Interviewer: What stands out at this site on the chemotaxis protein CheW, from Thermodesulfobacteriota?

Designer: A tryptophan on a strand, just before an acidic loop. Nearby lie hydrophobic strand residues and a proline-rich loop. Every structure and binding outcome here is computed, not measured.

Interviewer: The target sequence is: MSTASVLVVEVGGERFGLPSDRVNTVVGYEEPVPIPGRPKPFLGALNHHGELLPVVHLASVLGLKPRVDPLRSVVAVVDWEDGILGLLVERAQGLVTPLARARVAQVLGRWDGPFLDRTLEVEGARIHVLDLDALLRDLAERVR

The starting design, an 84-residue minibinder, is: QRLPRRERRSFWRRLFGWIDDNLRVFKEIVERLLDDADNLRDLYERFQEYAKANDNPFAGMTFEQFKFWVEILERFYGVPLRLQ

Modelled complex:
Amino acid sequence: MSTASVLVVEVGGERFGLPSDRVNTVVGYEEPVPIPGRPKPFLGALNHHGELLPVVHLASVLGLKPRVDPLRSVVAVVDWEDGILGLLVERAQGLVTPLARARVAQVLGRWDGPFLDRTLEVEGARIHVLDLDALLRDLAERVR
Amino acid sequence: QRLPRRERRSFWRRLFGWIDDNLRVFKEIVERLLDDADNLRDLYERFQEYAKANDNPFAGMTFEQFKFWVEILERFYGVPLRLQ
Repeated sequence: MSTASVLVVEVGGERFGLPSDRVNTVVGYEEPVPIPGRPKPFLGALNHHGELLPVVHLASVLGLKPRVDPLRSVVAVVDWEDGILGLLVERAQGLVTPLARARVAQVLGRWDGPFLDRTLEVEGARIHVLDLDALLRDLAERVR
Repeated sequence: QRLPRRERRSFWRRLFGWIDDNLRVFKEIVERLLDDADNLRDLYERFQEYAKANDNPFAGMTFEQFKFWVEILERFYGVPLRLQ
């Protein structure tokens, strides 16, 4: 019944999938306002339509090298309980709706790190779909 | 939403406790200076003098960054700053 589309993003030279039903919106990169004393994965905060939007660099959370391209980078806004969180990614590439029988590709080589839900192979490209609940839970536990 | 207002702020503290701690320090400084300020720009100038004199990590904040955090104080702490 549920056909989960994924937002394909590029982070640290790898392609990741964010479940599209978990992404509120995607906004162009703005430099986050610094928060004195913030933990390393957080870049700062933005004001998103009157709500505080803390921004993390997704690469840092995944143990990849963080990069920002001011012309291409975007922030994927995800809902979490009563608040929102911005996931900064290097590029958004588009939505992909996997076929019902899409192959689950073997996770080999470059990245097999945390929060992996599954890996899809689409037209010879690998997309690592993230378990956002696990990621968000980990962030909450790391921020003391 | 079913959560009480206090629990929503507590949720924020659990998730981003370091943001809440730093925002508390910022709030204390702003509240100390609020009664003497005529407007937001004046509050900012007084804030910068205080923060610099006390080696506060908020020193050096631009006016636009200051406005950003003042708006957050109103929304997250429910503080009616009442400056124009």

The first trial changes the binder's R to K at position 8 and F to Y at position 58. Is that an upgrade?

Designer: No, the prediction is a sideways move, so the start remains the current lead. In the binder's first helix, K8 reaches target E81, where R8 had no steady partner. In a binder loop, Y58 keeps the ring contact with target P36 and adds G37. But binder E71 loses its hydrogen bond to target N47, so gains and losses may cancel.

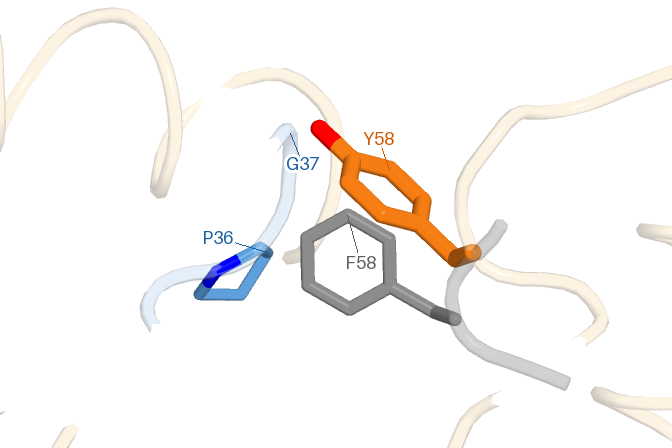
F to Y at position 58 beside target P36 and G37, with the old side chain gray, the new one orange and the target's residues blue. Only one of the repeated predictions is pictured each time, with dashes for its possible hydrogen bonds; only those that persist from model to model count as bonds in the text.

Interviewer: Does W to H at position 69 improve binding, or is it a liability?

Designer: It's a predicted liability. W69, in the binder's fourth helix, lies against target V33 and I35 and hydrogen-bonds to the backbone of P34. Histidine is smaller and more polar, so it probably covers that greasy patch poorly, though its placement is too uncertain to tell.

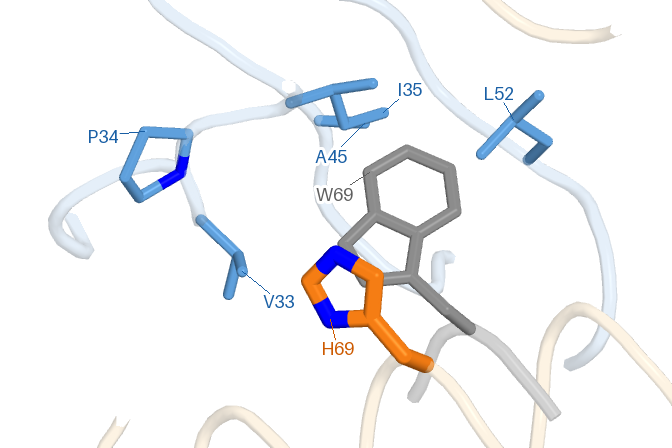
W to H at position 69, with target V33, P34, I35, A45 and L52.

Interviewer: Take E to R at position 7 with L to Q at position 15. Where does that variant stand?

Designer: Ahead in predicted binding, and it becomes the current lead. Both positions are in the first helix. Neither residue at 7 holds a steady target contact, and Q15 only grazes target W80 and E81, where leucine rested on W80. Meanwhile binder R2 and R8 gain salt bridges to target E51. A more positive helix may suit these acidic surroundings, but neither substitution can take the credit alone.

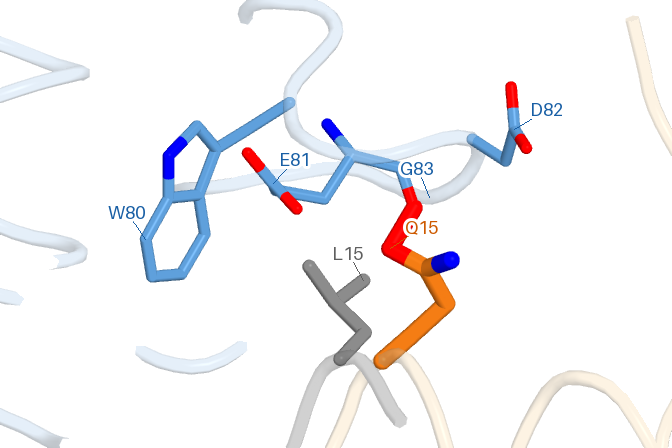
L to Q at position 15 near target W80, E81, D82 and G83, with the old binder laid onto the new pose.

Interviewer: True or false: Q to W at position 65 strengthens binding.

Designer: False; predicted binding gets weaker. Q65, in the fourth helix, sits against target V33 and P34. The tryptophan has no reliable modelled position, so I can only suggest that it is too bulky there.

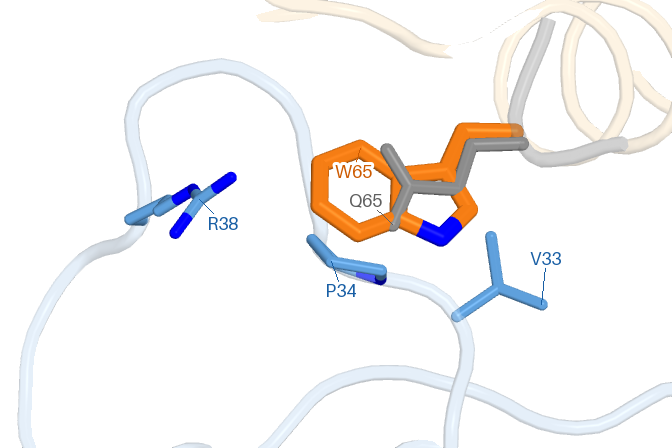
Q to W at position 65, with target V33, P34 and R38.

Interviewer: Is binding better after N to T at position 22, or not?

Designer: Much better in the prediction, and this is now the current lead. In the second helix, N22 hydrogen-bonds to the backbone of target P36; T22 instead nestles against target I35. Threonine's methyl group plausibly suits that hydrophobic neighbour better than an amide does. The gain comes even though binder R2 loses its salt bridge to target E51.

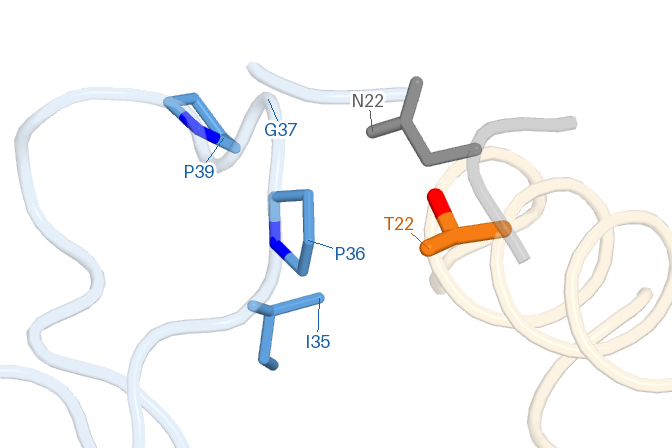
N to T at position 22, with target I35, P36, G37 and P39.

Interviewer: Is I to F at position 19, together with F to I at position 76, an upgrade?

Designer: No, it's a large predicted downgrade. In the second helix, I19 touches target P54, and F19 spreads onto I35 and L52 too. In the fourth, F76 covers target E51 and L52, while I76 hardly reaches L52. The binder shifts, and its first helix loses contacts with target W80, P54 and E81. Crowding at 19, a gap at 76, or both could be responsible.

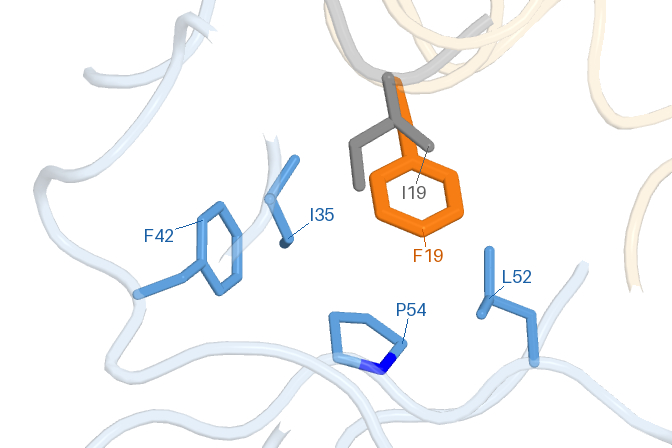
I to F at position 19, with target I35, F42, L52 and P54.

Interviewer: Does L to F at position 3 help binding, or is it a liability?

Designer: It's a severe liability in the model. Neither side chain, in the binder's opening loop, has a steady target contact. Yet the pose moves: binder F11 leaves target W80 and G83, and binder R14 loses its salt bridge to target E81. The contacts don't explain why position 3 has this effect.

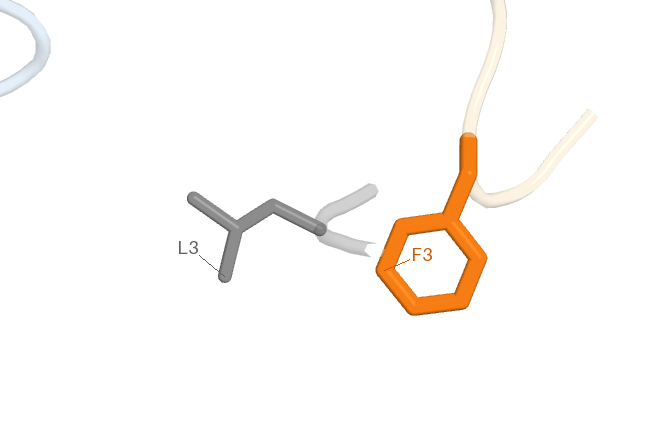
L to F at position 3, with the old binder laid onto the new pose and no target residue close enough to draw.

Interviewer: Where does R to L at position 14 stand against the current lead?

Designer: Far behind in predicted binding. From the first helix, R14 forms salt bridges with target E81 and D82, and makes a backbone hydrogen bond with target R144. Leucine has no charge to offer and keeps no steady contact. Binder F11 and Q15 also come off target W80, suggesting that the arginine holds this part of the helix in place.

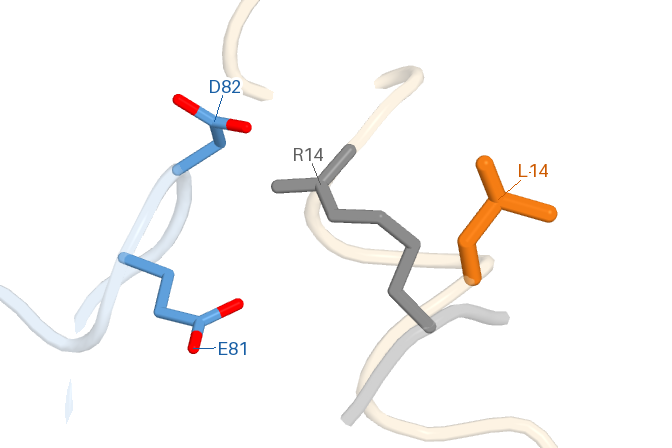
R to L at position 14, with target E81 and D82.

Interviewer: True or false: E to G at position 71 strengthens binding.

Designer: False; it's expected to get much weaker. E71, in the fourth helix, hydrogen-bonds to target N47, and glycine has no side chain to do that. Glycine also tends to destabilize helices, which may explain why distant contacts suffer, including those of binder F16 with target L85 and L139.

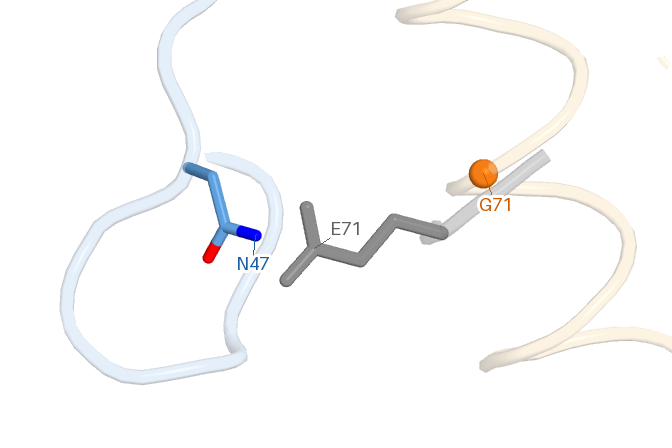
E to G at position 71, with target N47.

Interviewer: Is binding better after Q to Y at position 15?

Designer: No, it's predicted to be worse. In the current lead, Q15 rests on target W80 and hydrogen-bonds to E81. Tyrosine does both and also reaches A140. However, binder R14 loses its salt bridge to target D82, and binder F16 loses target L139 and A140. The larger ring seems to gain contacts at its neighbours' expense.

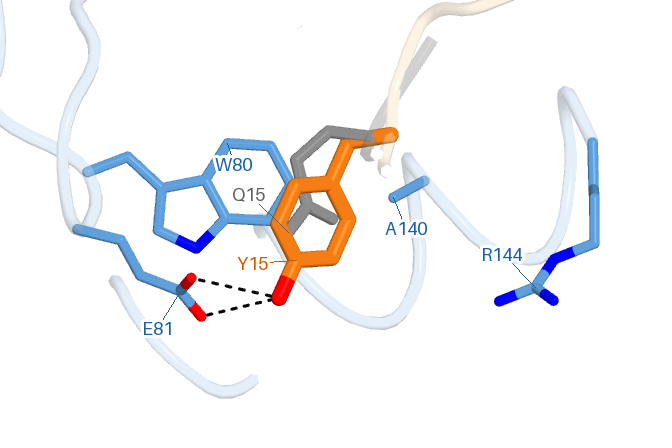
Q to Y at position 15, with target W80, E81, A140 and R144.

Interviewer: Is F to W at position 58 an upgrade?

Designer: Yes, a predicted upgrade, and it becomes the current lead. Both rings sit on target P36, so no new partner explains the gain. Aromatic faces stack well against proline, and the broader indole may cover it more fully. Tyrosine brought no net gain here earlier, though it came with another substitution.

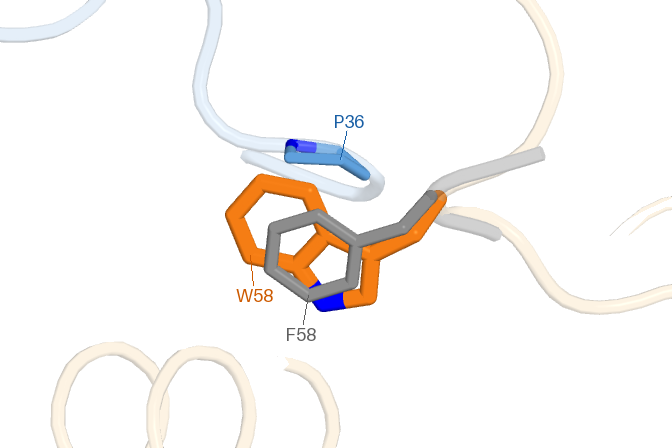
F to W at position 58, with target P36.

Interviewer: Does W to R at position 12 improve binding, or hurt it?

Designer: It hurts predicted binding badly. W12, in the first helix, lies against target P54, while arginine finds no steady partner. The pose shifts, and binder F11 and Q15 lose target W80. A flexible, charged side chain appears to be a poor replacement for a ring on this nonpolar surface.

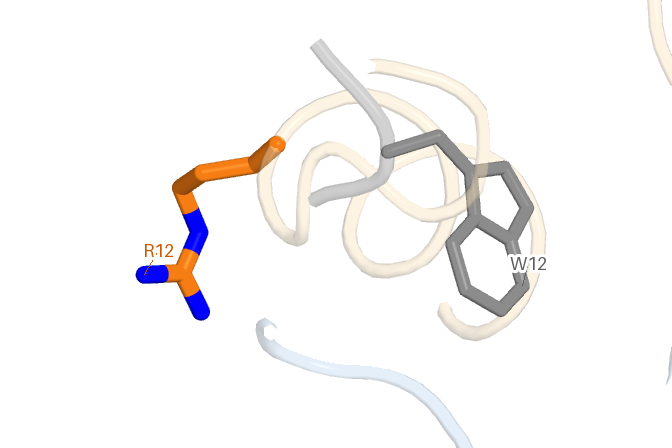
W to R at position 12, with the old binder laid onto the new pose and no target residue close enough to draw.

Interviewer: Where does F to L at position 16 stand?

Designer: Behind the current lead, by the prediction. F16, in the loop between the first two helices, sits among target F42, W80, L85, L139, A140 and V143. Leucine keeps only F42 and W80. It is still hydrophobic, but apparently too small to fill this pocket.

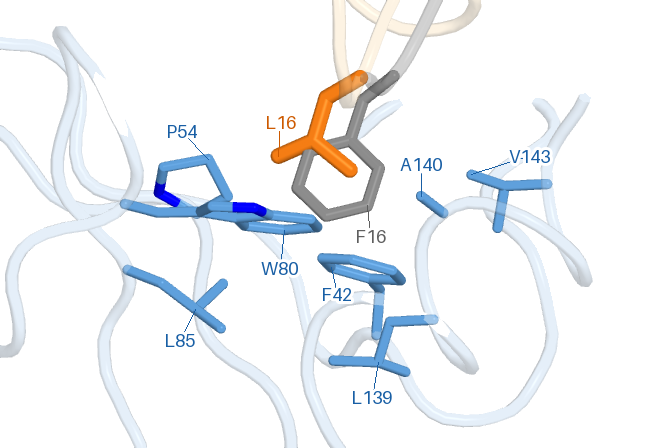
F to L at position 16, with target F42, P54, W80, L85, L139, A140 and V143.

Interviewer: True or false: I to L at position 19 strengthens binding.

Designer: False; computed binding is essentially unchanged, and the current lead stays. Leucine keeps the contact with target P54 and adds I35, while binder T22 loses I35. That looks like an even exchange between side chains of the same size.

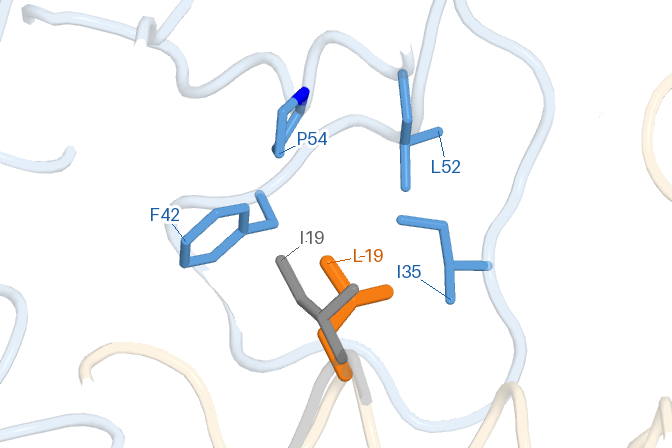
I to L at position 19, with target I35, F42, L52 and P54.

Interviewer: Is binding better after S to E at position 10, or not?

Designer: Not better; about the same in the model, so it isn't carried forward. Neither residue has a steady target contact from this spot on the first helix, which is probably why the added charge is tolerated.

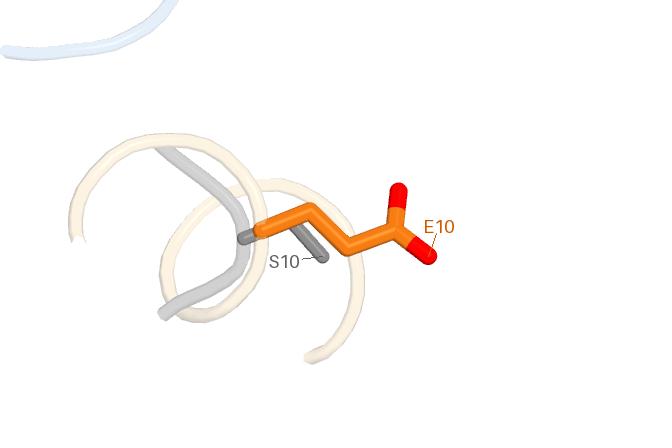
S to E at position 10, with no target residue close enough to draw.

Interviewer: Is R to K at position 14, combined with F to L at position 16, an upgrade?

Designer: No, a predicted downgrade. K14 loses the salt bridges to target E81 and D82, and L16 merely brushes F42 and V143 in the pocket that phenylalanine fills. The binder shifts, and its F11 leaves target W80 and G83. The leucine is already unfavorable alone, so this pair can't tell us what lysine costs.

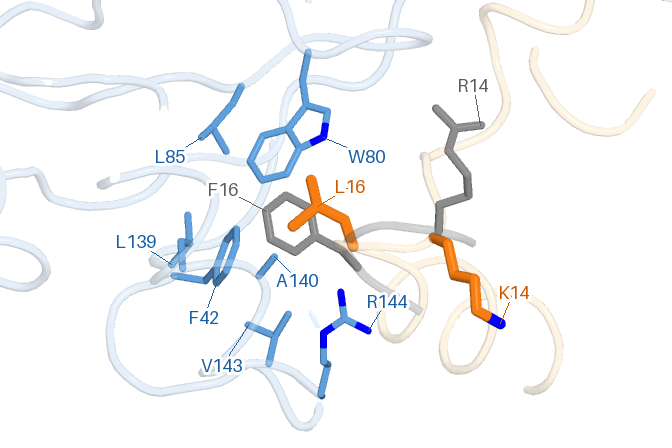
F to L at position 16 and R to K at position 14, with target F42, W80, L85, L139, A140, V143 and R144.

Interviewer: Does R to K at position 14 on its own improve binding, or is it a liability?

Designer: It's a major predicted liability. Lysine keeps the positive charge but holds neither E81 nor D82, and binder F11 and W12 lose target W80 and P54, respectively. Since leucine also fares badly, the acidic pair seems to need arginine's reach and its broad, hydrogen-bonding guanidinium group. The contacts don't explain why the drop is larger here than with L16 included.

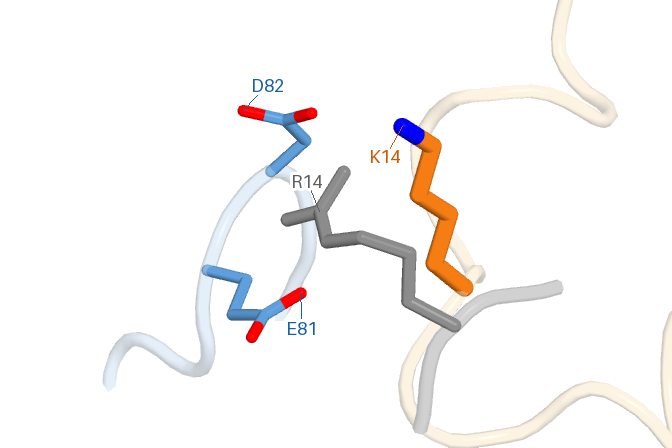
R to K at position 14, with target E81 and D82.

Interviewer: Which design comes out best overall?

Designer: The one carrying E to R at position 7, L to Q at position 15, N to T at position 22 and F to W at position 58. Its interface is confidently modelled, and its predicted binding is far better than the start's.

Its sequence is: QRLPRRRRRSFWRRQFGWIDDTLRVFKEIVERLLDDADNLRDLYERFQEYAKANDNPWAGMTFEQFKFWVEILERFYGVPLRLQ

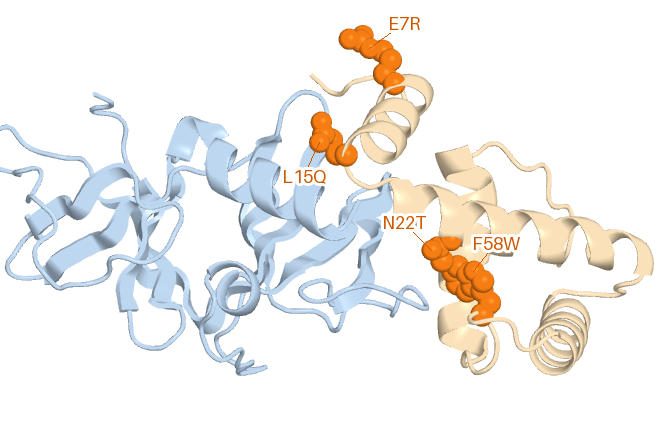
The whole final complex, with the target pale blue, the binder pale orange and the side chains that differ from the start as orange spheres.

Interviewer: So what does this target want from a binder?

Designer: Around target W80, the predictions favor arginine at binder position 14 for E81 and D82, phenylalanine at 16 for the hydrophobic pocket, and glutamine over tyrosine at 15. Binder F11 isn't varied, but it comes off W80 in many of the weaker designs.

Along the target's proline-rich stretch, they favor threonine at binder position 22 against I35, and tryptophans at 58 on P36 and at 69 on V33 and I35. Target P54 suits tryptophan at binder position 12 and isoleucine or leucine at 19, while target N47 pairs with glutamate at 71. Binder W18, F68 and I72 add hydrophobic contacts, though their importance is untested.

The predictions argue against shrinking the rings at 16 and 69 or putting a charge at 12. They also disfavor bulky rings at 15 and 65, glycine at 71, and even lysine in place of arginine at 14. And lacking a target contact doesn't make a position free to change: 10 tolerates glutamate, but phenylalanine at 3 sharply weakens predicted binding.